# Minibinder variants against a bacillibactin transport regulator

The target was the bacillibactin transport regulator from Hyphomicrobiales.

Target sequence: MPTNALTVDPRTSRFQLTDIDGATSSEVSRLLLGAMTCIERDEASAIDLVRKASSLLGAQGNGNGTGARVASGGLARWQIKRVEAHIEDRISHSISVDELARLANLSTSYFSTAFKVSFGVSPHTYVVRRRVEHAKARMLETNAPLCEIALDCGMADQAHLSRVFRRMTGATPSAWRRHRLLAKPAQASETAETALRTV

Starting binder sequence: SMAKRFVKLFAENPPENIFDVLDMEHFAAQEMSKKEKRELLRFLKRMLRVFKRDEPDAPLVKMAIAMLEDMIKDIEENQ

Predicted structure:
């Protein structure tokens, strides 16, 4: 996962701690895990471990790690996984940035910045992108009318889907669907025809 | 117990940084019993007090504080 924050792959959660000083970040994580494992038996020792973790975090911040360093950090792998899963599960429903930030345990402003570093686009743009990909899948897998697909993918109506889809793909949904369905039979001719989704 | 749960969770999903640890704590809290949630809340509040006291203005500490505050609020509201 160790990627420089300036060159962060949107799919990897590297950035803040791992980009700046992975060894210190790992030590902080180890100290907190140690604190969690002993707090019931020895609270004083657990608090000492937390203090050491706090001190290391403070020193790593170097005093000028304002929003710029947080912005360069992006989301942790766990945060990305949680956010992605939620977006996929709720694609047909309203999805707010606030609810995504909550899943990542971040304030909305921190989340929006970290998300953009990790995914390369804003949370809104990413959700729209995912909705278009869901619409593509529905068009290929079913014969549902576009008005039904729009609602299933969280769009307000067919006109909304059409505008967004064209912006993202360069083609209207109807033209795209017909082109892909026609190309699919030709593509399937080199393998088992019906084994490759022909809908 | 809380501690036993996190030893197992971290062995299966080794965290690479503090934010991974905090995320895993919050994620696991959604499946905890009320007793385990109270234990976790007590630990998180102690951690928060330490972070606020030692280097509250350091940027990574600020981010951890914000995460802890959001987690504590969320866990308390979902009990």
């Amino acid at each position: 996962m160790p990627t420089n924050a300036l060159t962060v792959d949107p799919r990897t959660s590297r950035f803040q701690l791992t980009d700046i000083d992975g060894a210190t970040s790992s030590e902080v994580s180890r100290l907190l895990l140690g604190a969690m494992t002993c707090i019931e038996r020895d609270e004083a020792s657990a608090i000492d471990l937390v203090r050491k973790a706090s001190s290391l975090l403070g020193a790593q911040g170097n005093g000028n790690g304002t929003g710029a360093r947080v912005a360069s950090g992006g989301l942790a792998r766990w945060q990305i996984k949680r956010v992605e899963a939620h977006i996929e599960d709720r694609i047909s429903h309203s999805i707010s940035v606030d609810e995504l930030a909550r899943l990542a345990n971040l304030s909305t402003s921190y989340f929006s910045t970290a998300f953009k570093v990790s995914f390369g686009v804003s949370p809104h743009t990413y959700v729209v992108r995912r909705r278009v990909e869901h619409a593509k899948a529905r068009m290929l897998e079913t014969n549902a009318p576009l008005c039904e697909i729009a609602l299933d993918c969280g769009m307000a109506d067919q006109a909304h889907l059409s505008r967004v889809f064209r912006r993202m793909t360069g083609a209207t949904p109807s033209a795209w669907r017909r082109h892909r369905l026609l190309a699919k039979p030709a593509q399937a001719s080199e393998t088992a025809e019906t084994a490759l989704r022909t809908v | 117990s809380m501690a036993k749960r996190f030893v197992k969770l971290f062995a299966e999903n080794p965290p690479e940084n503090i934010f991974d640890v905090l995320d895993m704590e919050h994620f696991a809290a959604q499946e905890m019993s009320k007793k385990e949630k109270r234990e976790l809340l007590r630990f998180l509040k102690r951690m928060l007090r330490v972070f606020k006291r030692d280097e509250p203005d350091a940027p990574l500490v600020k981010m951890a504080i914000a995460m802890l505050e959001d987690m504590i609020k969320d866990i308390e509201e979902n009990q």

All structures and binding effects here were predicted by computation, and none was measured in an experiment.

## 1. F10I, E16H, N17Y

With F10I in helix 1 and E16H and N17Y in the following loop, the binder was predicted to bind more weakly than the start. Neither sequence could be placed reliably on the target, so contacts offered no explanation. The start remained the working design.

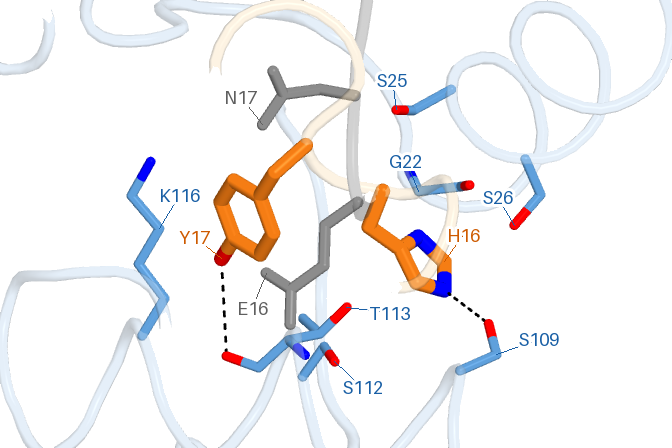
E16H and N17Y near target S25, S26 and S112, with old side chains gray, new ones orange and target residues blue. Dashes in these pictures mark polar contacts in a single prediction; the text follows the consensus of the predictions, so the two can differ.

## 2. L22F

L22F, in helix 2, left predicted binding about the same. The binder's position was uncertain with either leucine or the larger aromatic ring, and the change was not kept.

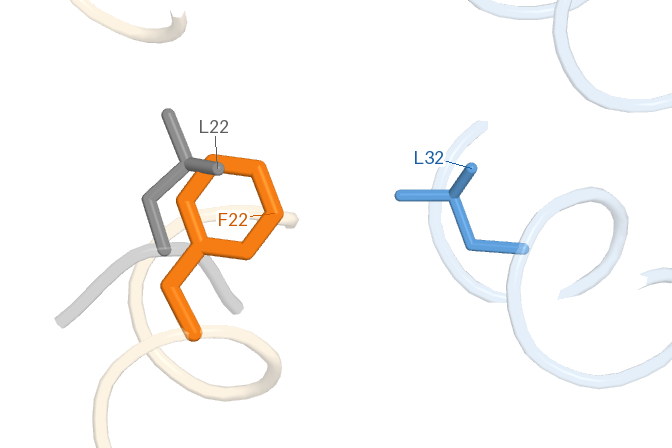
L22F beside target L32.

## 3. N17H, F19L, V21H

Weaker binding was predicted for N17H in the loop combined with F19L and V21H in helix 2. There was still no dependable interface to interpret, and all three were dropped.

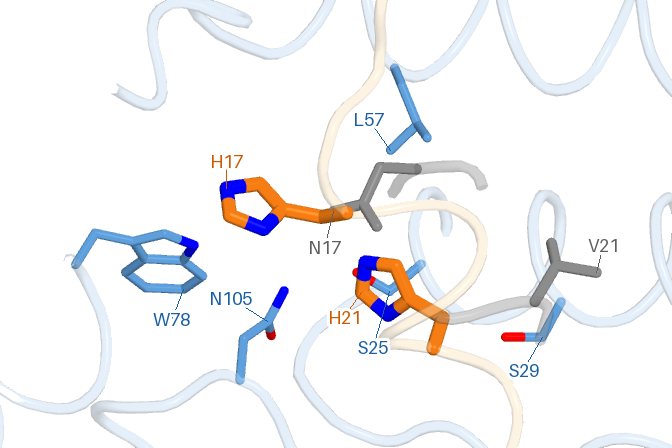
N17H and V21H with target S25, S29, L57 and W78.

## 4. F27E

The helix 2 variant F27E was predicted to bind far more tightly and became the working design. The binder now took a well-defined position, yet E27 itself touched no target residue consistently, so direct contacts did not explain the gain. Replacing a large hydrophobic ring with a charge may have disfavored competing arrangements.

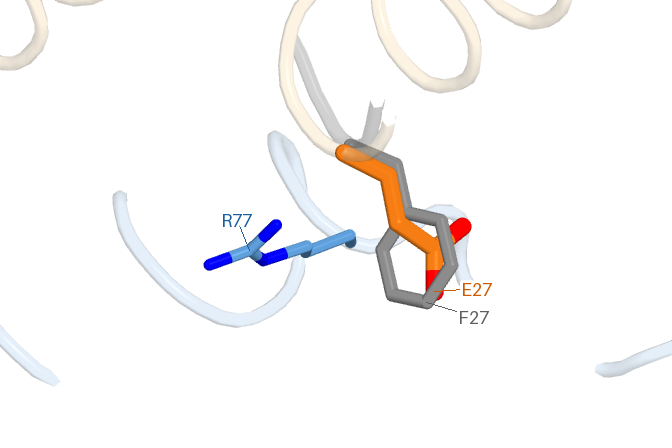
F27E with target R77.

## 5. N17L, D23E, V50Q

Together, N17L, D23E and V50Q were predicted to make binding far weaker, and were set aside. In the working design, loop residue N17 grazed target S25 and S29, D23 in helix 2 grazed target W78, and V50 in helix 3 rested against target V50 and R51. The variant had no reliable placement. A longer, polar glutamine may have spoiled the valine's packing, but that change was not tested alone.

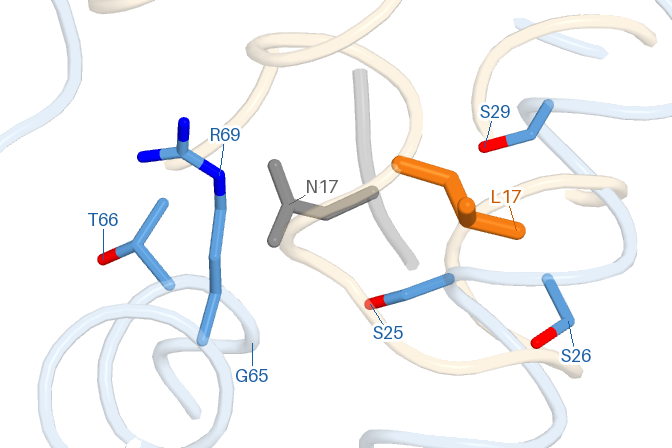
N17L near target S25, S26 and S29.

## 6. R53Q

R53Q, in helix 3, gave weaker predicted binding and was not kept. Binder R53 had lain close to the similarly charged target R51, whereas Q53 only brushed that residue, and the binder shifted. Removing a repulsion would ordinarily help, so the local contacts did not account for this result.

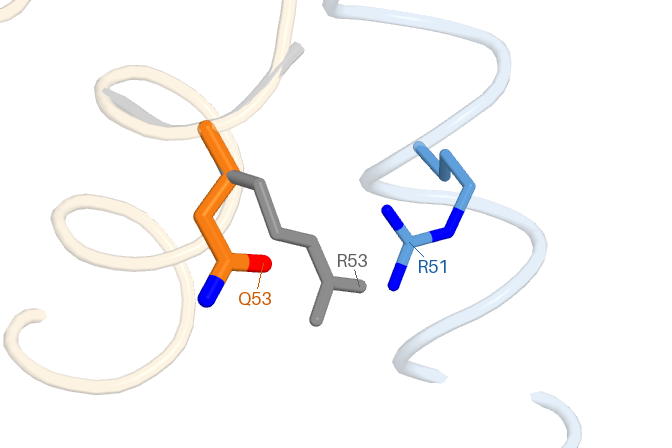
R53Q beside target R51.

## 7. D54N

The D54N variant was predicted to bind far more weakly. Binder D54, in helix 3, had formed a salt bridge with target R51, and with asparagine the binder no longer settled into a clear position. Since asparagine is nearly the same size but neutral, the negative charge was probably what mattered. D54 stayed.

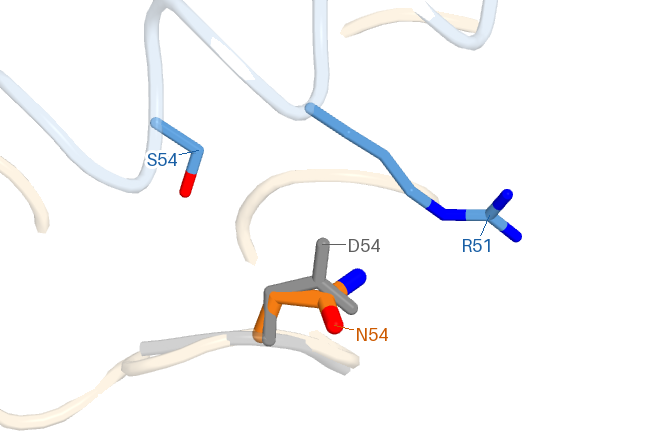
D54N with target R51 and S54.

## 8. D23W

Predicted binding weakened with D23W in helix 2. Where the aspartate had only skimmed target W78, the tryptophan lay against target W78 and R82, but the binder moved. Binder I18 gained a backbone hydrogen bond to target S29 and packing with S29 and L33, while leaving target L57. Binder F10 lost target M36, and binder V21 lost target S29. The new contacts apparently did not repay those lost, and the change was discarded.

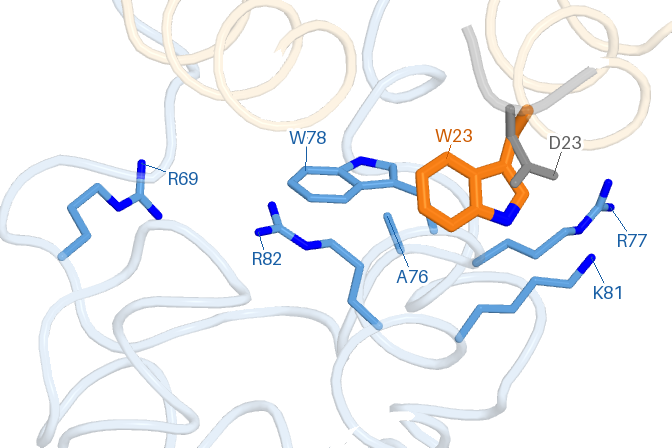
D23W among target R77, W78, K81 and R82.

## 9. H26Q, L60I, D70Y

A variant with H26Q in helix 2 and L60I and D70Y in helix 4 was predicted to bind far more weakly and was dropped. Binder H26 had lacked a consistent partner, L60 had sat against target L57 and Q60, and D70 had formed a salt bridge with target R82. Afterward, the binder's placement was uncertain. Losing the charge pair was a plausible cause, though it could not be separated from the other changes.

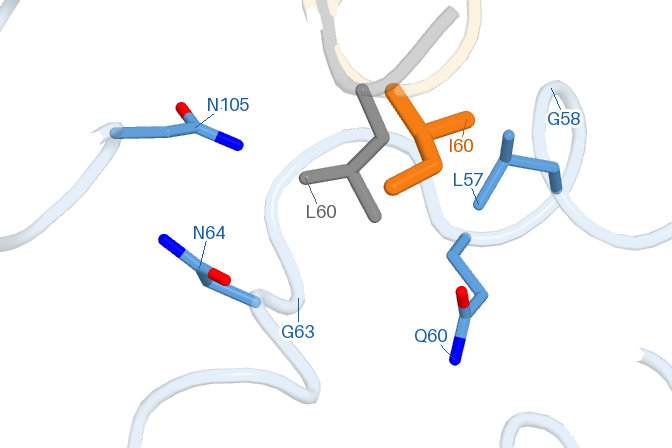
L60I near target L57, G58 and Q60.

## 10. F51T

Far weaker binding was predicted for F51T in helix 3. The phenylalanine had covered target V50 and S54, and the threonine variant gave no trustworthy complex. A small, polar side chain probably could not fill the ring's space against the target helix, so F51 was retained.

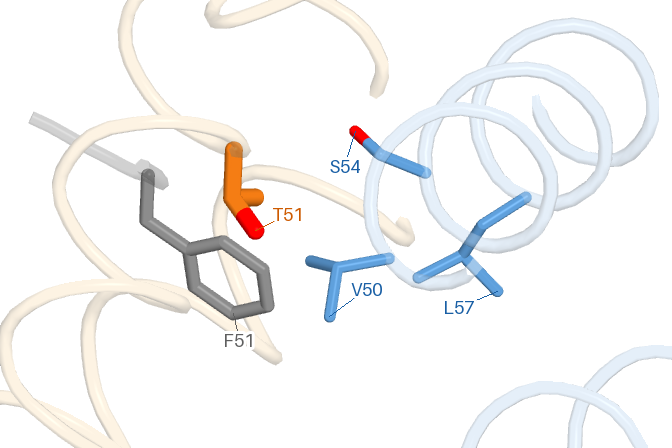
F51T with target V50, S54 and L57.

## 11. F19G, F43K, D70E

Combining F19G, F43K and D70E made predicted binding far weaker, and none was kept. Binder F19 in helix 2 had made no lasting contact, F43 in helix 3 had nestled against target A35, M36, I39 and V50, and D70 in helix 4 had paired with target R82. The variant could not be positioned with confidence. Putting a charged lysine into that hydrophobic patch was the likeliest problem, although glycine could also have loosened helix 2 and glutamate altered the salt bridge's geometry.

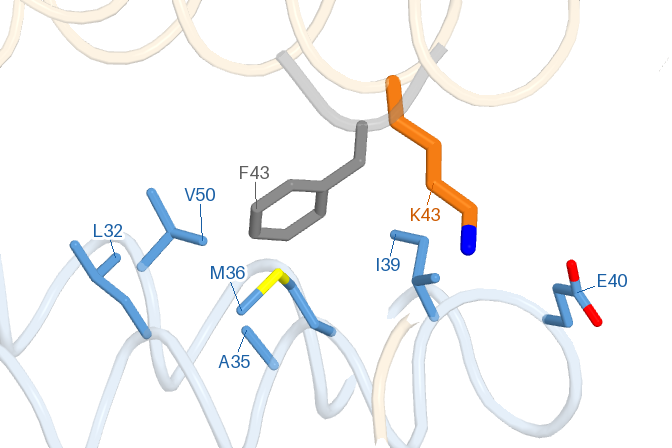
F43K among target A35, M36, I39 and V50.

## 12. V21M

With V21M in helix 2, the binder was predicted to bind more tightly. Valine had reached only target S29, while methionine also met L32 and L33, suggesting that a longer, flexible hydrophobic chain suited this surface. Elsewhere, binder A3 gained target M36, binder R46 gained target I39, and binder R42 formed a salt bridge with target E40. Binder F10 and E25 lost target M36, and binder F43 lost target V50. V21M joined F27E in the working design.

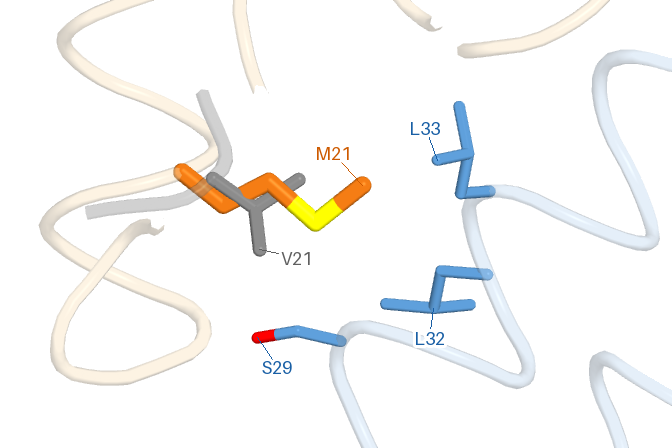
V21M with target S29, L32 and L33.

## 13. F19L

F19L, in helix 2, made no appreciable difference to predicted binding. F19 had by now been resting on target W78, whereas leucine made only a glancing contact with target L17. Binder F51 gained target L57, while binder L60 and M67 lost target Q60 and R82, respectively. These exchanges may have balanced out, and the working design kept F19.

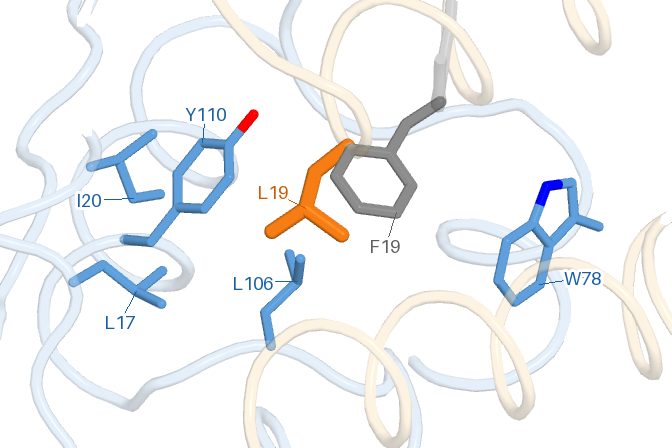
F19L near target L17, I20 and W78.

## 14. A64Q

The helix 4 change A64Q was predicted to weaken binding greatly and was not adopted. Alanine had just reached target L57, and with glutamine the binder lost its defined position. There was probably too little room for a longer, polar side chain beside that leucine.

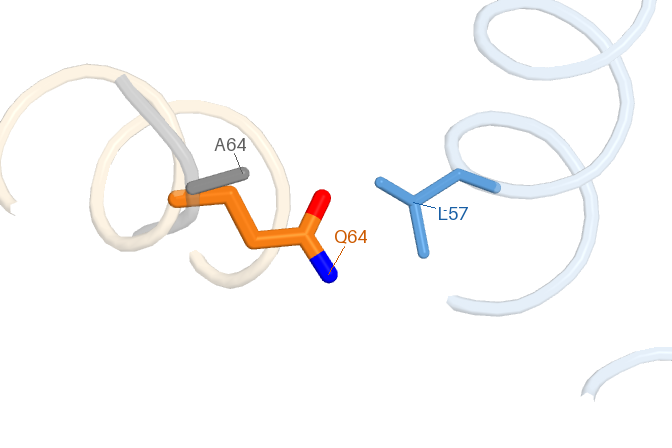
A64Q beside target L57.

## 15. R46L, R53E, L60N

Tighter binding was predicted for R46L and R53E in helix 3 together with L60N in helix 4, and all three were carried forward. Binder L46 gave up arginine's salt bridge with target E43 but still lay against target I39 and E43, and added the hydrophobic I47 and V50. R53E removed a positive charge near target R51, though E53 found no regular partner. Binder N60 kept target I20 and L57 but lost Q60 and G61.

The binder also shifted. Its R42 gained packing with target I39 and a salt bridge with E43, and its F43 reached target L32. Binder F19 lost target W78, binder V50 lost target I47, and binder D23 lost its salt bridge with target K81. Broader hydrophobic packing and reduced repulsion may both have helped, but no single change could be credited.

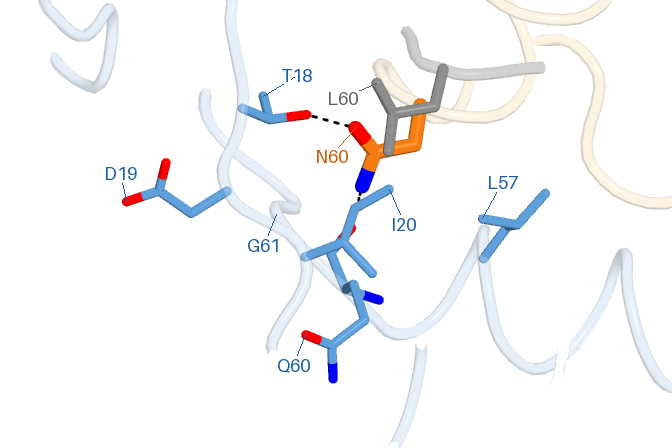
L60N with target I20, L57, Q60 and G61.

## The final design

The best design carried V21M, F27E, R46L, R53E and L60N. It had a confidently modelled interface and was predicted to bind far more tightly than the start.

Final sequence: SMAKRFVKLFAENPPENIFDMLDMEHEAAQEMSKKEKRELLRFLKLMLRVFKEDEPDAPNVKMAIAMLEDMIKDIEENQ

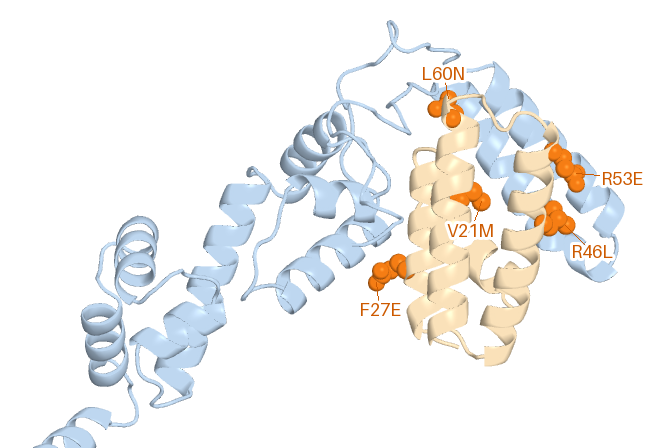
The whole final complex, with the target pale blue, the binder pale orange and side chains that differ from the start as orange spheres.

## What the predictions favored

The predictions favored hydrophobic side chains against the target's helices. In the final model, binder M21, F43, L46 and M47 together covered target L32, L33, M36, I39 and V50, with binder helix 1 adding to the cover of L33 and M36. Binder I18, F51 and V61 gathered around target L57. Single changes supported a long hydrophobic residue at binder position 21, a large one at 51 and a small one at 64, while 19 accepted either phenylalanine or leucine.

Acidic binder residues were favored around this core. D20 and D23 paired with target R77, E27 with target K81, and D70 with target R82. Binder position 54 preferred aspartate, which had earlier paired with target R51 and finally hydrogen-bonded to target S54 and S55. In the opposite pairing, binder R42 and R49 met the acidic target E43.

In the binder, the predictions argued against phenylalanine at 27, tryptophan at 23, threonine at 51, asparagine at 54, and glutamine at 53 or 64. Charged or polar residues at 43 and 50 also looked unfavorable, though they were tested only alongside other changes.